Client: The target is a chlorite dismutase family protein from Undibacterium: MKNFYSFVGSDVGLWNVTNQNTIVGSALESVQRIEVINSPLNKLTEQGVWALQGFTSNVRYANRNEIVKLQAAQEGLNRNASVCAALIPIKKNAQWWAMSQDERRSIFEEQSHHTEIGLGYLPEIARQLHHSRDLGEQFDFITWFEFAPEHTELFNQLLAQLRATKEWQFVDREIDIRLEKKA

My starting design is a 70-residue minibinder: HSEETLEEQVARKMARVILMIIIADFRSMTGREVTPSQEERLAELIRRYVESDDDDDDEVQRQMRAILDQ

The predicted pose of the binder on its target:
């Protein structure tokens, strides 16, 4: 399945964990490595210490400008210079999920400018969002970011801007996992 | 009576979520509801999208719009 991703925390994988910080809510167990797998896991044999799973979709009912913005956010993935990454799982509280889709969309973009903020950091900070909530997982969204080492402070600014939005008032769990590729 | 594989279970859940998002976005942008016939056609389109290694997102996007923008 081309749109499904698994993130396995253990002692193996391409990505070394350089820092793991609980921003709000309960922690994940600390791990040394992350493996990114473009498929579902057999959790009986592949779970590591913990595993996060989610999926992307590029098929949306939206105007062309919105589709272009989604695609632009992903364009910078897999660059050779992007040896830094971050894995940011997030859960939103019950109040968020009790709202209608219209209300959530208003908070997400009209009041918080979530997509617009992210676009201001392109092409330096590439991102991919994964839906996780309806998979029976512990987080609602899992976001993967990639960037070159010299853009680490830009990434910190992006997160600070997002965390200051009205939308982030509804986040009740967030883990900030910083990663570097090993040679 | 047959048991679903892990991959089949995941695909069914993905397709359901993607379909629900499309329906909600259509309602939000147009003020209209997806008809039962449109929903059935969308569900089949999205099921094929999720279950195949089809790399042509633009074609699936066009077919979705053809179903909804009648």
């Amino acid at each position: 399945m081309k749109n499904f991703y698994s993130f396995v925390g253990s002692d193996v994988g391409l990505w070394n964990v350089t820092n793991q910080n609980t921003i709000v809510g309960s922690a994940l167990e600390s791990v040394q490595r992350i493996e990114v797998i473009n498929s579902p896991l057999n959790k009986l044999t592949e779970q590591g210490v913990w595993a996060l799973q989610g999926f992307t979709s590029n098929v949306r009912y939206a105007n062309r400008n919105e589709i272009v913005k989604l695609q632009a956010a992903q364009e910078g993935l897999n660059r050779n210079a992007s040896v830094c990454a971050a894995l940011i799982p997030i859960k939103k509280n019950a109040q968020w999920w009790a709202m209608s889709q219209d209300e959530r969309r208003s908070i997400f973009e009209e009041q918080s400018h979530h997509t617009e903020i992210g676009l201001g950091y392109l092409p330096e900070i590439a991102r991919q969002l994964h839906h996780s909530r309806d998979l029976g997982e512990q987080f609602d969204f899992i976001t993967w970011f990639e960037f070159a080492p010299e853009h680490t402070e830009l990434f910190n600014q992006l997160l600070a801007q997002l965390r200051a939005t009205k939308e982030w008032q509804f986040v009740d769990r967030e883990i900030d996992i910083r990663l570097e590729k090993k040679a | 009576h047959s048991e679903e594989t892990l991959e089949e279970q995941v695909a069914r859940k993905m397709a359901r979520v993607i379909l629900m998002i499309i329906i909600a976005d259509f309602r939000s942008m147009t003020g209209r509801e997806v008809t039962p016939s449109q929903e059935e056609r969308l569900a089949e389109l999205i099921r094929r999208y999720v279950e195949s290694d089809d790399d042509d997102d633009d074609e699936v996007q066009r077919q979705m719009r053809a179903i909804l923008d009648q």

What does the site look like?

Consultant: Binder helix 1 lies across target M1, F4, P40 and F55, reaching toward Q101 and D102. All three binder helices meet the target loop around V59, R60 and Y61. The structures and binding effects here may be plausible, but all are computed and none is measured.

Client: What does Q9E/F26Y/R65F do to the binder?

Consultant: Q9 has no stable partner. F26 and R65 rest against target Y61, and R65 hydrogen-bonds to target A62's backbone. The set is predicted to be neutral and is dropped. Y26 stays against target Y61, while F65 trades the hydrogen bond for contact with target I67, perhaps an even exchange.

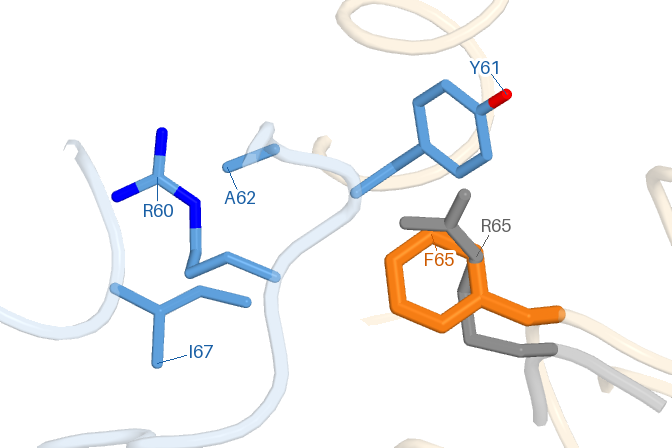
R65F beside target R60, Y61, A62 and I67, with the old side chain gray, the new one orange and target residues blue. Here and below, any dashes link polar atoms that lie close in one sampled model; some don't hold up in repeat predictions, and the text doesn't count them.

Client: And M29I/Y49I?

Consultant: M29 touches target Y61, A62 and R105; Y49 touches target V59 and hydrogen-bonds to N3. The modelled interaction gets weaker, so neither stays. I29 misses target R105 and I49 cannot make the hydrogen bond. Either loss could matter.

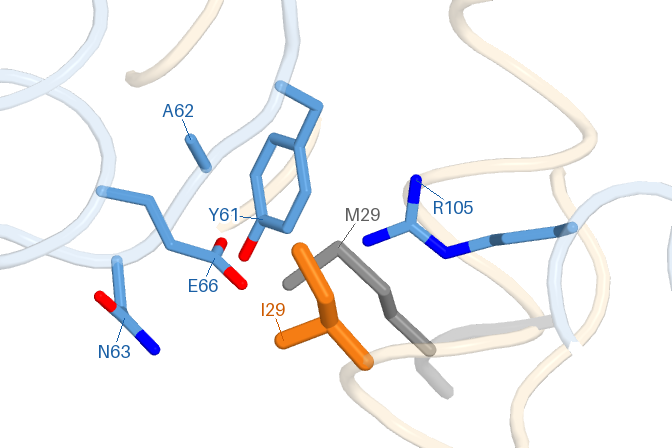
M29I with target Y61, A62 and R105.

Client: How about A11W/V17F/S28K?

Consultant: A11 grazes target M1, V17 meets target F55 and D134, and S28 hydrogen-bonds to target D102. This is a far poorer predicted binder, and we discard it. W11 leans on target M1 and F17 reaches H131. K28 pairs with target E110 but gives up D102 and approaches the positive R105. Repulsion and added bulk are both plausible causes.

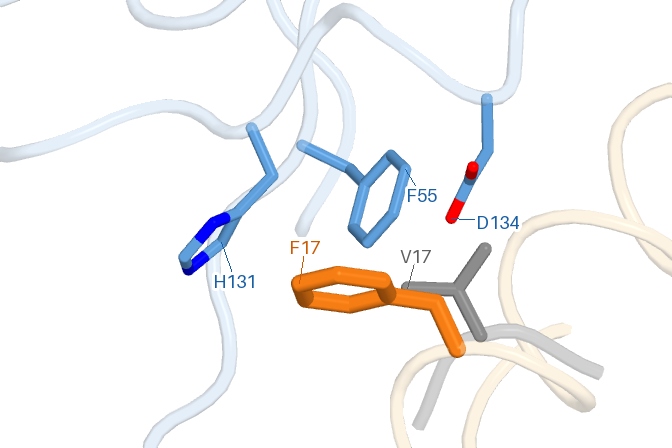
V17F with target F55, H131 and D134.

Client: What about K13R/R16T?

Consultant: K13 brushes target L135, and R16 has no regular contact. The modelled interaction is essentially unchanged, so we keep the start. R13 only skims target D134 and L135, and T16 stays free, so both seem peripheral.

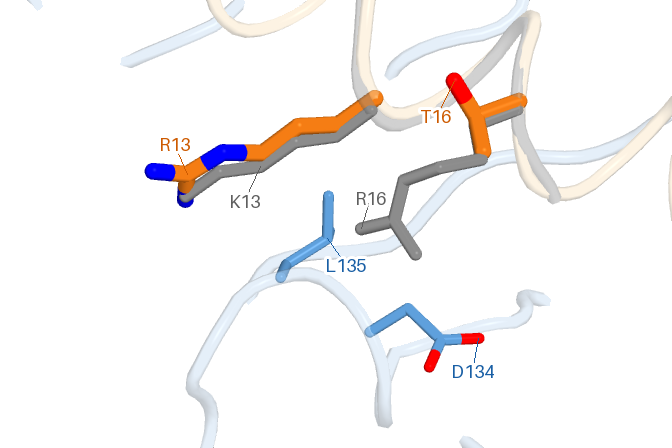
K13R and R16T with target D134 and L135.

Client: And V10I/I21W?

Consultant: V10 sits against target M1, F4 and P40, and I21 against target R60. The modelled interaction gets stronger, making this the best design so far. I10 keeps the same partners, while W21 adds target F55 and H131. Both may cover more nonpolar surface, though their contributions cannot be separated.

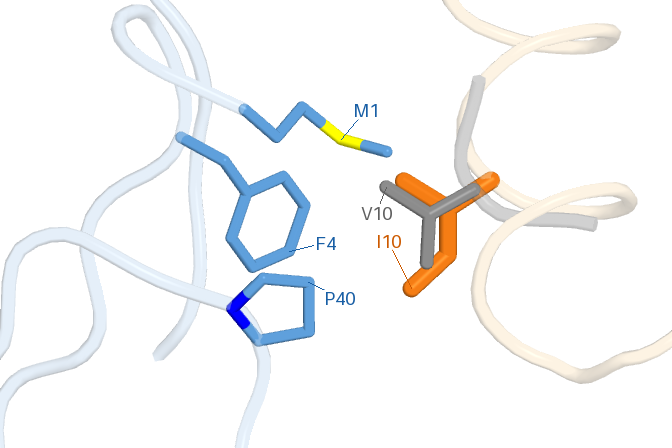
V10I with target M1, F4 and P40.

Client: From there, M14R/Y49T?

Consultant: M14 nestles against target M1, F4 and F55. Y49 touches target V59 and hydrogen-bonds to N3 and the N58 backbone. By the model, this variant is much less likely to bind, and it is rejected. It has no reliable placement, so its contacts are unknown. A charge in a hydrophobic patch could be costly, as could losing the tyrosine.

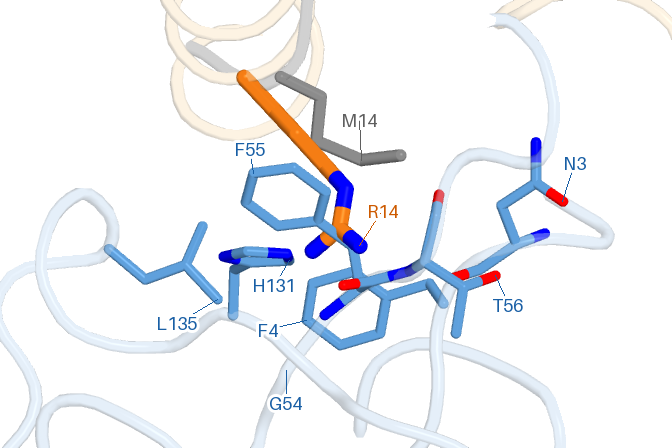
M14R overlaid on the earlier design's pose, near target F4, F55 and L135.

Client: What happens with A15S/F26Y/S52D?

Consultant: A15 has no consistent partner, F26 meets target Y61, and S52 grazes target K2. These edits are predicted to be neutral and are not kept. Each new residue behaves like the old, and D52 forms no salt bridge with target K2, which may explain the indifference.

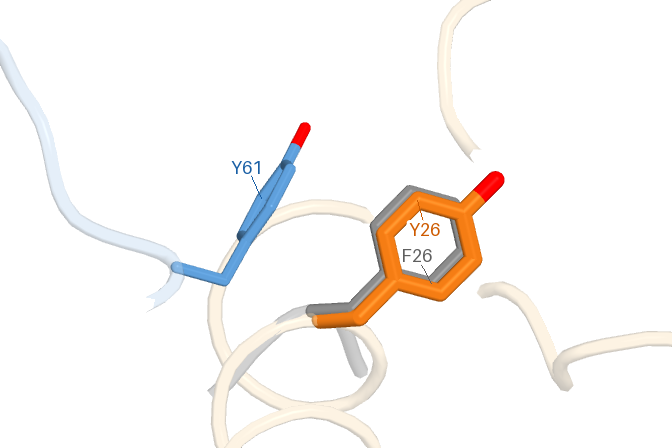
F26Y with target Y61.

Client: And I10V/M64I?

Consultant: I10 contacts target M1, F4 and P40, while M64 lies along target R60 and Y61. The pair is predicted to be deleterious, so both originals remain. V10 keeps its partners, but I64 shifts to target V59, and binder Y49 loses its hydrogen bonds. Methionine's reach may matter, though the smaller valine could share the blame.

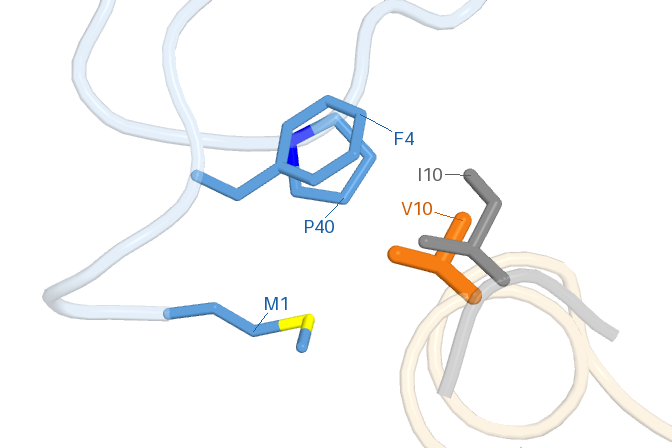
I10V with target M1, F4 and P40.

Client: How does S28V/M29D/I46F fare?

Consultant: S28 now only skims target D102 and R105, M29 touches target Y61, A62 and N63, and I46 brushes target V59. It is a poorer predicted binder and is set aside. V28 meets target R105 and F46 settles against V59. D29 retains only target Y61 and sits near the negative E66, so repulsion may contribute.

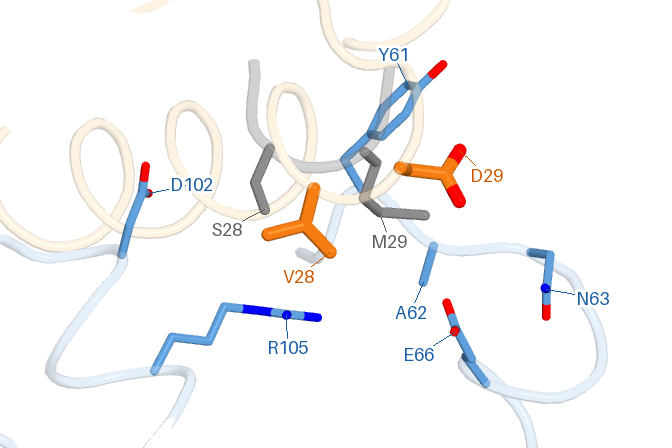
M29D and S28V with target Y61, A62, E66 and R105.

Client: What about I10V/M14R/M29V?

Consultant: I10 and M14 cover the target patch from P40 to F55, and M29 meets target Y61, A62 and N63. The modelled interaction gets far weaker, and nothing carries forward. Again no dependable arrangement emerges. M14R is common to both collapses, making it the main suspect, though it never appears alone.

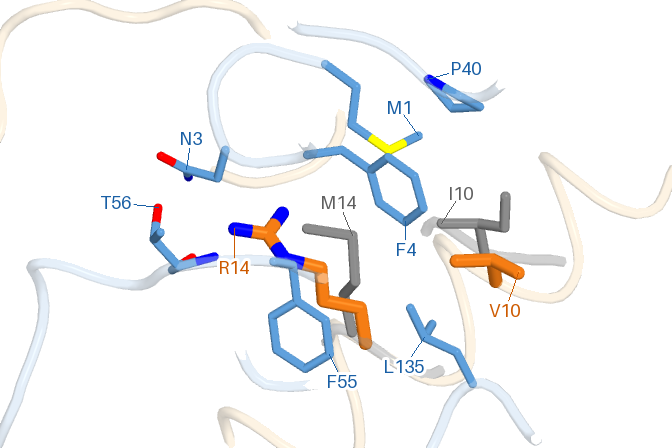
M14R and I10V overlaid on the earlier design's pose, near target M1, F4, P40 and F55.

Client: And V17A/Q61N/R65F?

Consultant: V17 touches target F55 and D134. Binder Q61 hydrogen-bonds to target R60's backbone, and R65 to target Y61 and the A62 backbone. The combination is predicted to be beneficial and becomes the best design so far. A17 retains target D134, N61 bonds to the backbone of target N58 as well as R60, and F65 meets target Y61 and I67. Alanine might leave room for binder W21, a turn away, but no single edit can take the credit.

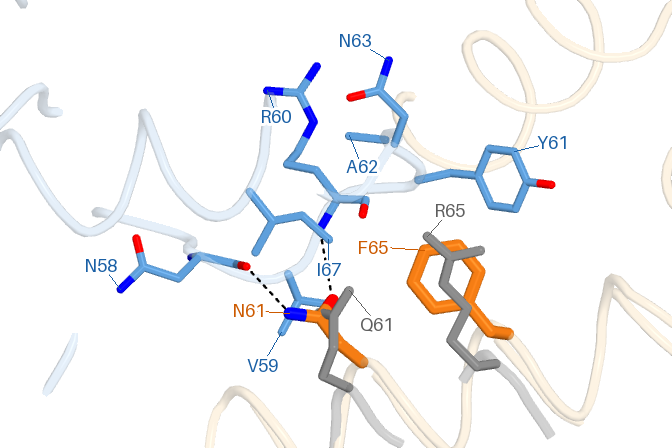
Q61N and R65F with target N58, R60, Y61 and I67.

Client: Building on that, I18L/S52L?

Consultant: I18 rests against target F55 and S57, and S52 brushes target K2. By the model, the result is less likely to bind, so we drop it. L18 loses target F55 and hardly reaches S57, while L52 has no lasting contact. Isoleucine's branching may fit this spot better.

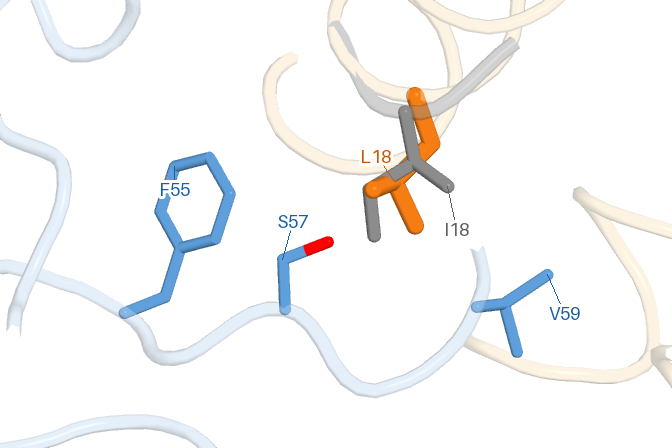
I18L with target F55, S57 and V59.

Client: What does N61L/D69W do?

Consultant: N61 touches target V59 and bonds to the N58 and R60 backbone; D69 hydrogen-bonds to target Y61. Predicted binding stays about level, and neither edit is adopted. W69 still bonds to target Y61, while L61 lies against target V59 and I67. Nonpolar contact may offset the lost backbone bonds.

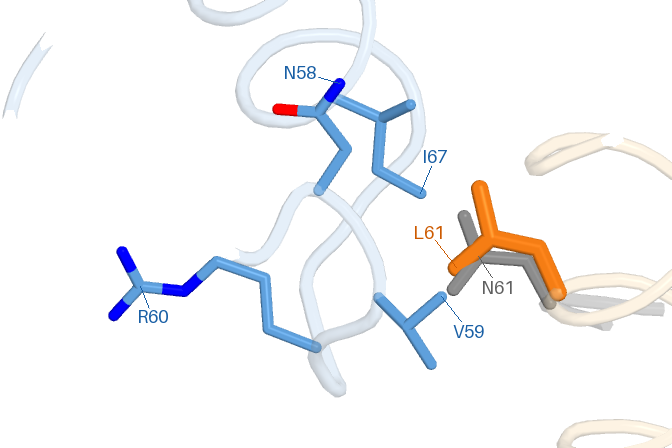
N61L with target N58, V59, R60 and I67.

Client: And E7L/E39F/S52D?

Consultant: E7 grazes target M1, E39 has no stable partner, and S52 grazes target K2. The prediction is neutral, so the best design so far stands. L7 reaches target P40, apparently too little to matter, and neither F39 nor D52 engages the target.

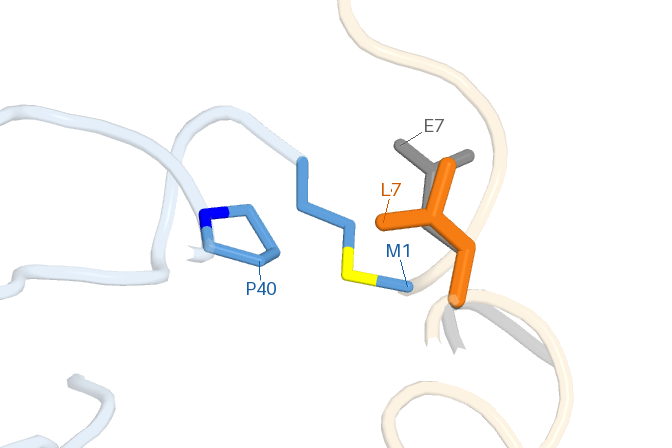
E7L with target M1 and P40.

Client: How about I22V/F26Y/E44V/D55I?

Consultant: I22 skims target V59 and Y61, F26 rests against target Y61, E44 has no regular contact, and D55 brushes target K2. This is a better predicted binder and becomes the best design so far. The edited positions keep the same contacts, so these do not explain the gain. Elsewhere, binder I18 picks up target V59 and binder Y49 picks up K2, while some other contacts fade, suggesting a small repositioning.

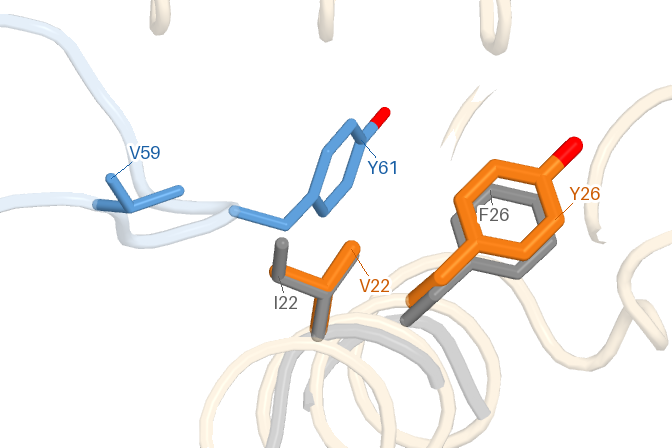
I22V and F26Y with target V59 and Y61.

Client: And E7Y/W21Y?

Consultant: E7 lightly touches target M1. W21 lies against target F55 and H131, and its backbone bonds to target Q101. The modelled interaction gets weaker, so both are rejected. Y7 leans on target M1, and Y21 hydrogen-bonds to target H131 and D134 but loses F55 and Q101. Binder D25 and S28 also lose their bonds to target Q101 and D102. Tryptophan's broader ring may seat this stretch better.

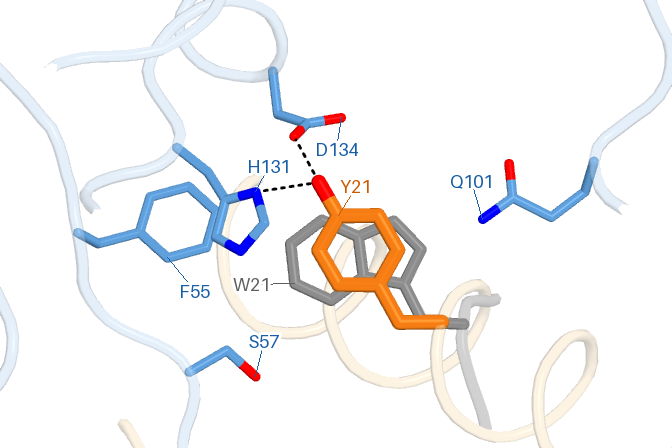
W21Y with target F55, Q101, H131 and D134.

Client: Which design is best overall?

Consultant: The one carrying V10I/V17A/I21W/I22V/F26Y/E44V/D55I/Q61N/R65F. It is a far better predicted binder than the start, with a confidently modelled interface: HSEETLEEQIARKMARAILMWVIADYRSMTGREVTPSQEERLAVLIRRYVESDDIDDDEVNRQMFAILDQ

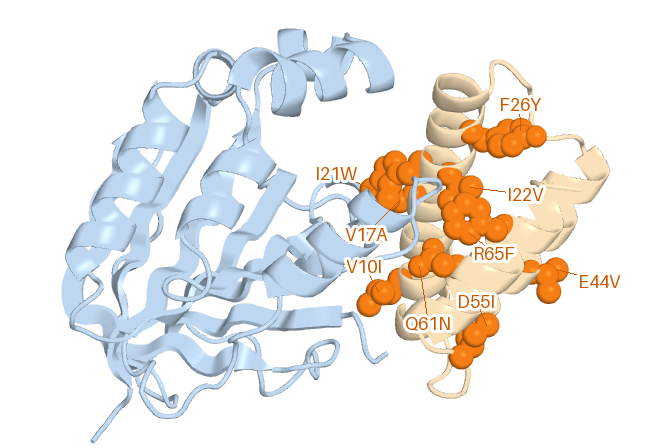
The final complex, with the target pale blue, the binder pale orange and side chains that differ from the start as orange spheres.

Client: So what does this target want?

Consultant: The predictions favor hydrophobic binder residues I10, M14 and I18 along target M1, F4, P40 and F55, with a small residue at 17 and tryptophan at 21 against target F55 and H131. Around target Y61, they favor aromatics at binder 26 and 65 and methionines at 29 and 64. Polar contacts complete the fit: binder D25 with target R60 and Q101, binder S28 with target D102, and binder Y49 with target N3. Binder 61 appears to accept either asparagine or leucine.

They disfavor arginine at binder 14 most clearly. Lysine at 28, aspartate at 29, bulk at 17 and replacing I18, W21 or Y49 also look risky, although each inference rests on edits made together.